# Side-chain replacements in a minibinder against a DUF4440 domain

The target was a DUF4440 domain-containing protein from Caenorhabditis.

Target sequence: MSKEEFQKIHDEMRALKTAGKHDEFAKKFAAKDAIFMGPLHDPCNAADAAKLAGSEKMAALVKSDFNVKIDDITQLGDVVIERCTITAKLPTGDKTGWSLAVWVKEGGAWKIRNSCTTFKAPIPQQ

Starting binder sequence: SFNAGDEAERQALLDAGEKELEEDEEAIERNLKKAEEMGIDYQNMDYEQVLEALKNSTDKEEAKVLAFLAVVRYLEYIAMSLPEFFSSSGSSSQ

This is the structural model for those sequences.
């Protein structure tokens, strides 16, 4: 598995997200029982994540610009460990974060089994 | 007798902020401008810091802005934590 192959997958994922096809995205790229983790929310499944992404309150962030850069891919048989840098241009300022994703092969296609994301926090003022 | 330390009043402000965000496309820009005018350093505050500032606010107009900022900051962190599900670019027309 090369970075080029995973970049192509990310391009396809981005196309579905941009088209607002969140349910199709989850069906195509989320593994059975996939769990997505991050700050400020409980671990969520693909259906809940897709529903949240399509919600009206998230549409208000449409001006946001998220970029995902693949930093590393390690393949161990039918498992891929992917490390990414996330940068976002948000209405409230720019943010940097990192994700770790575990991909598995289901029915001959690569799908996300788990992901965990974290962010660089602001330095507290006294 | 305003008191954002009161949970019911704080929740009412958060609910109003969420409604404003959903109903008004200019709400973010308007409230960020108000925050800057009030000297609120939102770019250096995470969600919990904004929420704590809200809880300690004794000025109703400041509390409204802080509640709005808390709502936006919360949703931004959730969106960032699910990058697989959110658009990565606003100008990707082809």
């Amino acid at each position: 598995m090369s970075k080029e192959e995973f970049q192509k997958i990310h391009d396809e994922m981005r196309a579905l997200k941009t088209a607002g096809k969140h349910d199709e995205f989850a069906k195509k790229f989320a593994a059975k029982d996939a769990i997505f983790m991050g700050p400020l929310h409980d671990p969520c499944n693909a259906a809940d994540a897709a529903k949240l992404a399509g919600s009206e309150k998230m549409a208000a962030l449409v001006k946001s610009d998220f970029n995902v850069k693949i930093d590393d891919i390690t393949q161990l048989g039918d498992v891929v460990i992917e490390r990414c840098t996330i940068t976002a241009k948000l209405p409230t300022g720019d943010k940097t974060g990192w994700s770790l994703a575990v991909w598995v092969k289901e029915g001959g296609a690569w799908k996300i089994r788990n992901s965990c994301t974290t962010f660089k926090a602001p330095i507290p003022q006294q | 007798s305003f008191n954002a330390g009161d949970e019911a009043e704080r929740q009412a402000l958060l609910d109003a902020g969420e409604k404003e965000l959903e109903e008004d496309e200019e709400a973010i820009e308007r409230n960020l401008k108000k925050a800057e005018e009030m000297g609120i350093d939102y770019q250096n505050m995470d969600y919990e810091q904004v929420l704590e500032a809200l809880k300690n606010s004794t000025d109703k107009e400041e509390a409204k802005v802080l509640a709005f900022l808390a709502v936006v900051r919360y949703l931004e962190y959730i969106a960032m934590s699910l990058p697989e599900f959110f658009s990565s670019s606003g100008s990707s027309s082809q």

All structures and binding outcomes here were predicted by computation rather than measured.

## Trial 1: L75P and E76D

In the binder's fourth helix, Leu75 lay against target Lys57 and Met58, while Glu76 touched target Leu61 and Leu90 and hydrogen-bonded to Thr92. With both replaced, predicted affinity fell far below that of the incumbent, the starting design. No reliable pose emerged. Proline may have disrupted the helix, or the shorter aspartate may have missed Thr92.

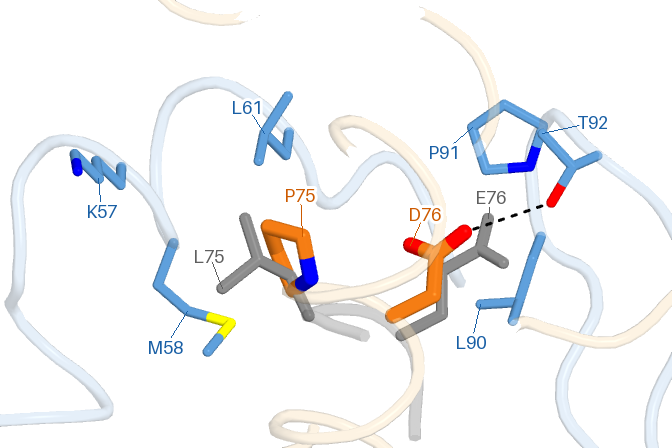
L75P and E76D near target Lys57, Met58 and Thr92, with old side chains gray, new ones orange and target residues blue. The close-ups each come from a single predicted structure, whose polar contacts are dashed; some don't hold up in repeat predictions, and the text doesn't count them.

## Trial 2: F85W

Binder Phe85 occupied a hydrophobic pocket formed by target Phe25, Phe36, Ala46, Ala49 and Ala50. With F85W in place, modelled binding was about the same. Tryptophan added target Ala26 but lost a backbone hydrogen bond to His22, so the pocket apparently accepted either ring.

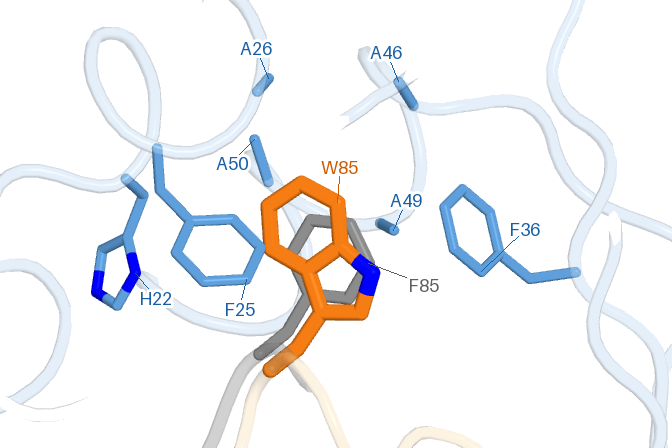
F85W among target Phe25, Ala26 and Phe36.

## Trial 3: E84R

Binder loop residue Glu84 rested on target Met13, Phe25 and Ile112. After E84R, the predicted complex was about as stable as before. Arginine kept Met13, formed a salt bridge with target Glu82 and hydrogen-bonded to Ser99, perhaps offsetting the lost packing.

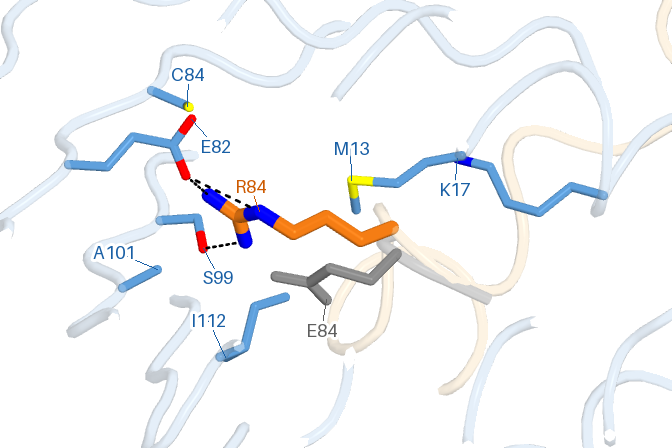
E84R near target Met13, Glu82 and Ser99.

## Trial 4: S87D

Binder Ser87 hydrogen-bonded to the backbone of target Lys17. Once S87D was introduced, the design was predicted to bind neither more nor less tightly. Aspartate only grazed target Arg14, Lys17 and Phe66, suggesting that the serine's bond was dispensable.

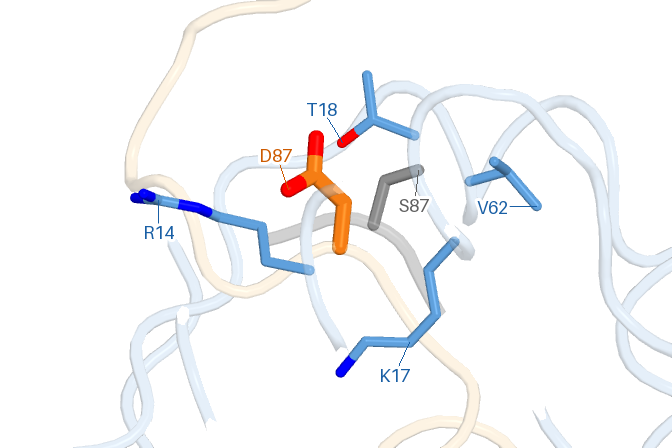
S87D near target Arg14 and Lys17.

## Trial 5: S81N and L82R

Binder Ser81 hydrogen-bonded to target His41 and Thr117, and Leu82 nestled against target Phe36, Cys44 and Ala49. The pair of replacements hurt predicted binding. The binder could not be placed reliably. A charge on this nonpolar patch, or crowding at position 81, could have been responsible.

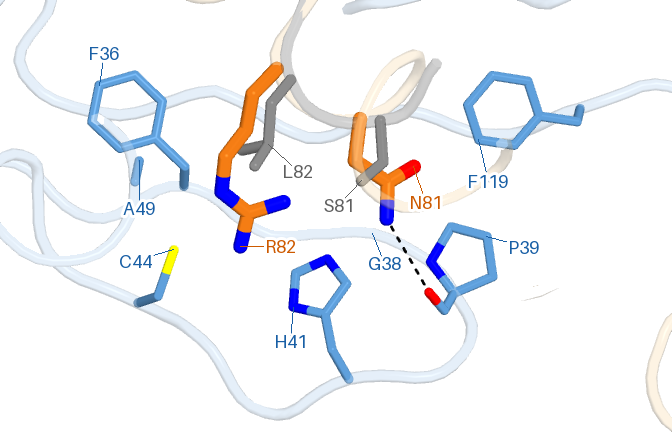
S81N and L82R near target Phe36, His41 and Cys44.

## Trial 6: D46L, Y77W and S81N

Binder Asp46 touched target Pro122, Tyr77 met target Leu40, Lys95 and Phe119, and Ser81 bonded to target His41 and Thr117. Computationally, the variant bound unfavorably compared with the incumbent. Its pose was again uncertain. S81N, shared with trial 5, was a suspect but was not isolated.

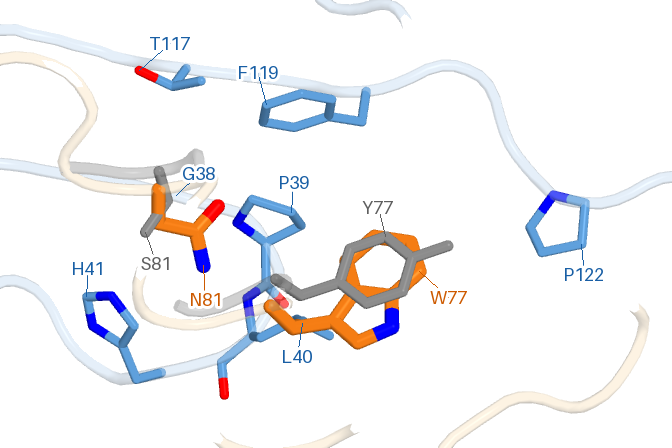
S81N and Y77W near target Leu40, His41 and Phe119.

## Trial 7: D41N, M80D and S89A

Binder Asp41 hydrogen-bonded to target Gln125, and Ser89 brushed target Asp65 and Phe66. Binder Met80 sat among target Phe66, Ala88, Leu90, Lys95 and Phe119. With the three replacements, predicted affinity fell. No dependable pose resulted. Burying aspartate in methionine's largely hydrophobic site was a plausible, unproven cause.

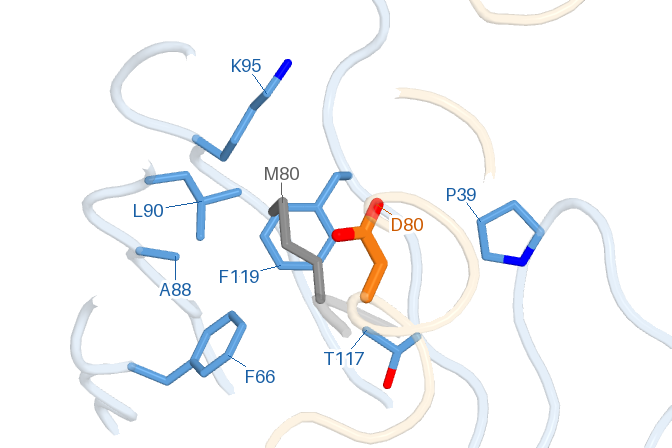
M80D among target Phe66, Leu90 and Phe119.

## Trial 8: E18K and A79D

Binder Glu18 formed a salt bridge with target Lys57, and Ala79 touched target Phe66. With both replacements in place, modelled binding stayed about level. The pose shifted: Lys18 only skimmed target Met58, while Asp79 met target Ala59 and hydrogen-bonded to Ser64. The rearrangement may have compensated for the lost bridge.

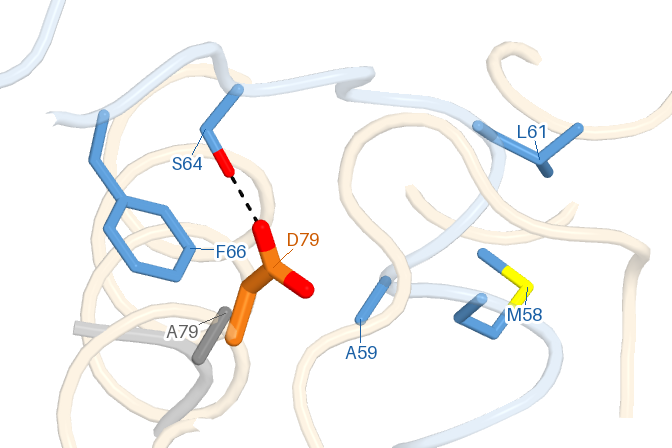
A79D near target Ala59, Ser64 and Phe66.

## Trial 9: E84W and S87A

Binder Glu84 lay on target Met13, Phe25 and Ile112, and Ser87 bonded to the backbone of target Lys17. Owing to these replacements, the predicted complex strengthened greatly, and the variant became the incumbent.

Trp84 took over the pocket previously held by binder Phe85, contacting target Phe25, Ala26, Phe36, Ala46, Ala49, Ala50 and Ala53 and hydrogen-bonding to the His22 backbone. Ala87 covered target Met13 and Phe25. The rearranged loop probably buried more hydrophobic surface, although this trial did not separate the two replacements.

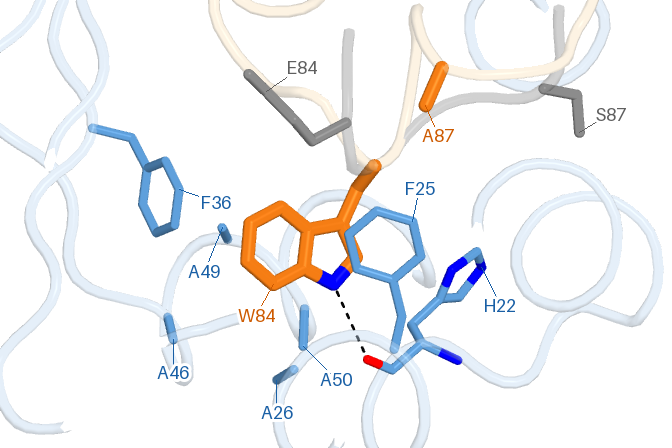
E84W and S87A, with target His22, Phe25, Phe36 and Ala49.

## Trial 10: W84P

Binder Trp84 filled the pocket around target Phe25 and Phe36. Once W84P was introduced, the design became a weaker predicted binder. Proline made only glancing contact with target Met13, Lys17 and Phe25, presumably lacking both the bulk and the hydrogen-bond donor of tryptophan.

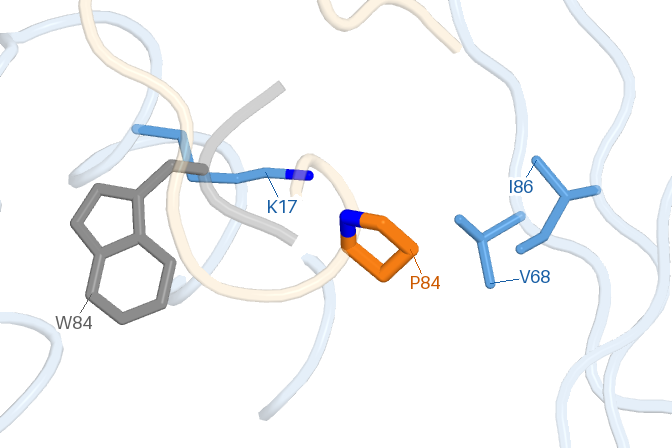
W84P, with the old binder laid onto the new pose, near target Lys17, Val68 and Ile86.

## Trial 11: Q43A, M80I and W84P

Binder Gln43 grazed target Thr92 and Pro122, Met80 lay among target Phe66, Ile86, Leu90 and Phe119, and Trp84 held the pocket. Together, the replacements severely hurt predicted binding. Ala43 remained marginal, Ile80 kept much of the packing but lost a backbone hydrogen bond to target Thr117, and Pro84 retained only target Phe25. The drop exceeded that from W84P alone, so the other replacements may have contributed.

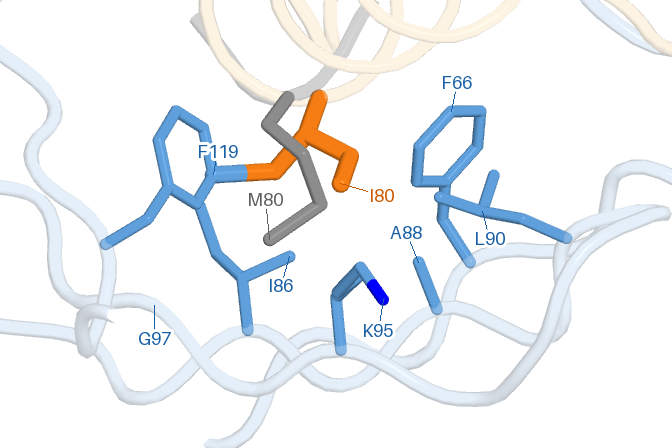
M80I among target Phe66, Ile86, Leu90 and Phe119.

## Trial 12: W84D

Binder Trp84 spanned target Phe25, Phe36 and the surrounding alanines. Computationally, W84D bound far less favorably than the incumbent. Aspartate reached only target Met13 and Phe25, and binder Phe85 lost its contacts with target Lys17 and Ala53. Since Ala87 was still present, the gain in trial 9 likely depended on tryptophan.

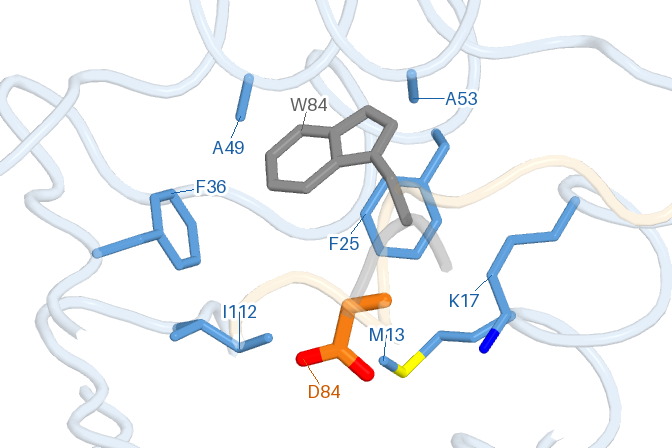
W84D near target Met13, Phe25 and Phe36.

## Trial 13: I28L, E76R and A87L

Binder Ile28 touched target Pro91, Glu76 hydrogen-bonded to target Thr92, and Ala87 rested on target Met13 and Phe25. When all three were replaced, predicted affinity fell sharply. No credible pose remained. Arginine may have been repelled by nearby target Lys95, or Leu87 may have crowded the loop.

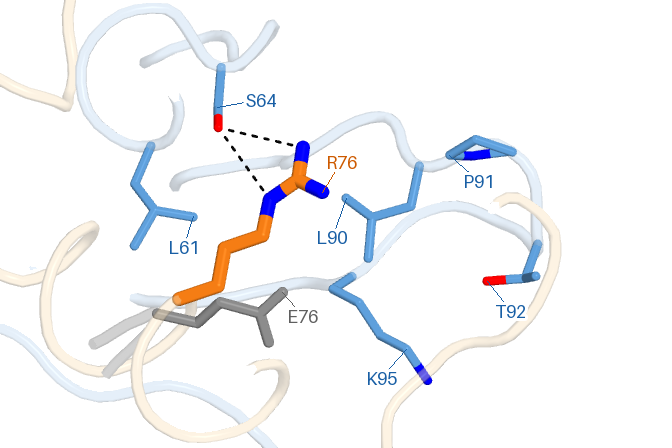
E76R near target Leu90, Thr92 and Lys95.

## Trial 14: Y77E and W84P

Binder Tyr77 leaned on target Leu40 and Phe119, while Trp84 occupied the pocket. With both replacements in place, modelled binding was far worse. Glu77 gained a salt bridge with target Lys95 but lost Phe119, and Pro84 touched only target Phe25. The new charge pair apparently could not make up for two missing aromatic side chains.

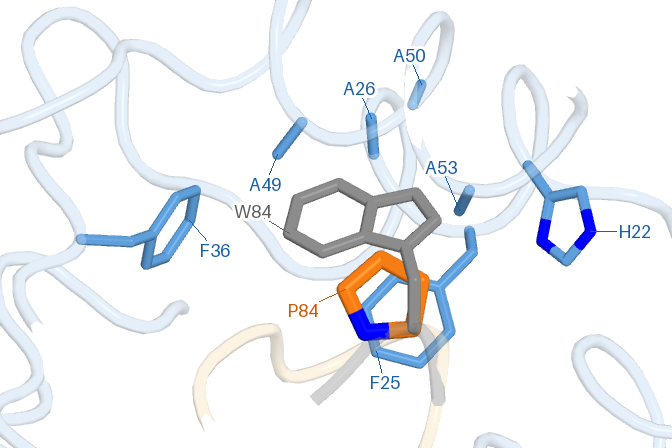
W84P near target Phe25, Phe36 and Ala49.

## Trial 15: Y47L

Tyr47, in the binder's third helix, contacted target Leu40. After Y47L, the predicted complex held about as before. Leucine scarcely reached Leu40, suggesting that this contact mattered little.

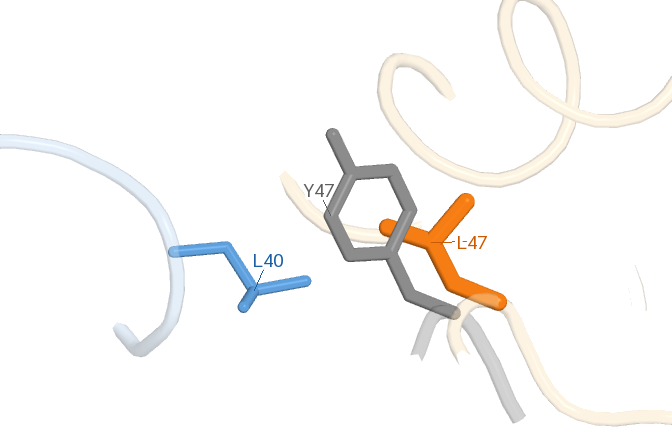
Y47L beside target Leu40.

## Trial 16: Y47E

Binder Tyr47, still present in the incumbent, lay against target Leu40. Once Y47E was introduced, the design became a tighter predicted binder and the new incumbent. Glutamate touched target Pro124 instead, and binder Arg73 gained packing against target Thr92. These small changes did not clearly explain the improvement.

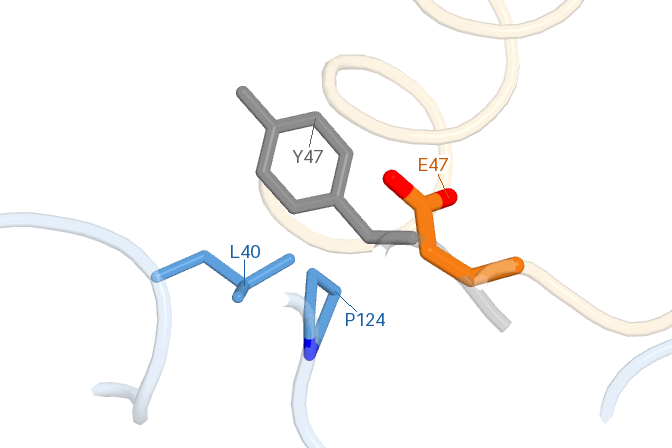
Y47E near target Leu40 and Pro124.

## Trial 17: E47L, R73I and Q94W

Binder Glu47 touched target Pro124, and Gln94 had no stable target contact. Binder Arg73 hydrogen-bonded to target Thr92 but sat near the like-charged Lys95. The three replacements helped predicted binding and were carried forward.

Leu47 only brushed target Leu40, Ile73 packed against target Thr92, and Trp94 reached target Lys3 and the target's own Ile73. Given trials 15 and 16, the gain more likely came from relieved repulsion at position 73 or new packing at 94, though neither was isolated.

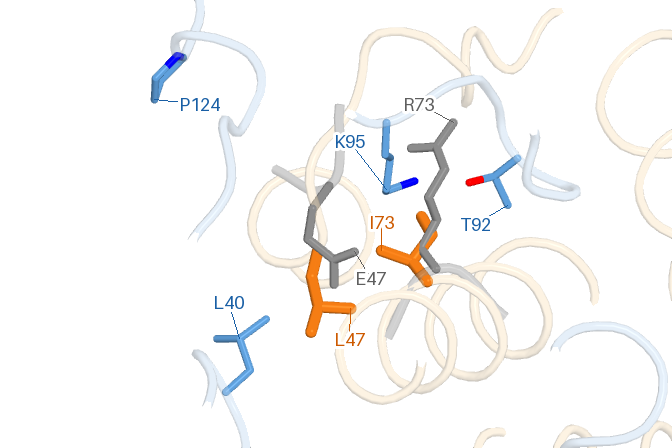
R73I and E47L near target Leu40, Thr92, Lys95 and Pro124.

## Trial 18: N44D and A79L

Binder Asn44 grazed target Pro122, and Ala79 touched target Leu61. Computationally, the variant bound comparably to the incumbent, which was retained. Asp44 made no lasting contact, while Leu79 added target Met58, Val62 and Phe66. Contacts lost by binder Glu76, Met80 and Leu82 may have cancelled the extra packing.

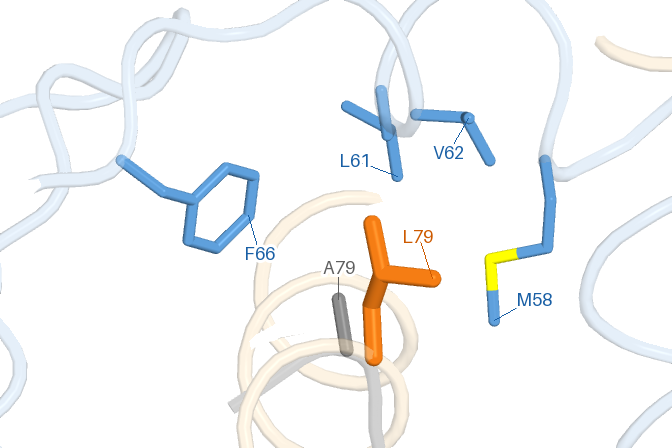
A79L among target Met58, Leu61, Val62 and Phe66.

## Trial 19: E18H

Binder Glu18 packed against target Lys57 and formed a salt bridge with it. With E18H, predicted affinity held, and the incumbent stood. Histidine made no persistent target contact, so the bridge probably contributed little.

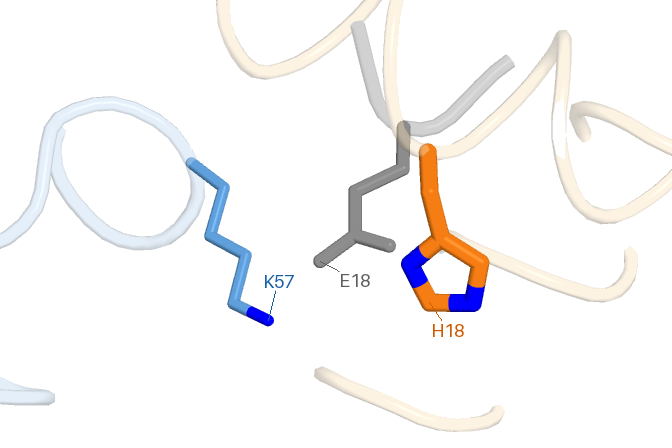
E18H beside target Lys57.

## Final design

The best design came from trial 17 and differed from the start by Y47L, R73I, E84W, S87A and Q94W. It was predicted to bind far better, with a confidently modelled interface.

Final binder sequence: SFNAGDEAERQALLDAGEKELEEDEEAIERNLKKAEEMGIDYQNMDLEQVLEALKNSTDKEEAKVLAFLAVVIYLEYIAMSLPWFFASSGSSSW

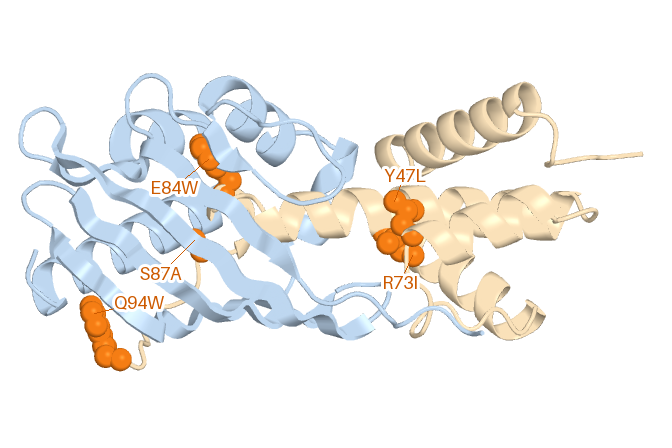
The final complex, with the target pale blue, the binder pale orange and side chains that differ from the start as orange spheres.

## What the target wants from a binder

The predictions favored a hydrophobic loop following the binder's fourth helix. The clearest preference was tryptophan at binder position 84, filling the pocket around target Phe25 and Phe36, where proline and aspartate fared poorly. Around it, binder Leu82 met target Phe36 and Cys44, Phe85 and Phe86 flanked target Phe66, and the small Ala87 covered target Met13.

In the helix, the favored designs kept binder Leu75 against target Met58, acidic Glu76 at target Thr92 and Lys95, aromatic Tyr77 on target Leu40 and Phe119, hydrophobic Met80 between target Phe66 and Leu90, and small, polar Ser81 at target His41. These positions were changed only in combinations, so their individual importance remained uncertain. The same caution applied to the favorable set containing binder Ile73 and Trp94.

The predictions argued against combinations that put proline in this helix, charge at binder positions 80 or 82, arginine at 76 or asparagine at 81. Extra salt bridges and added bulk at position 79 brought no evident predicted gain.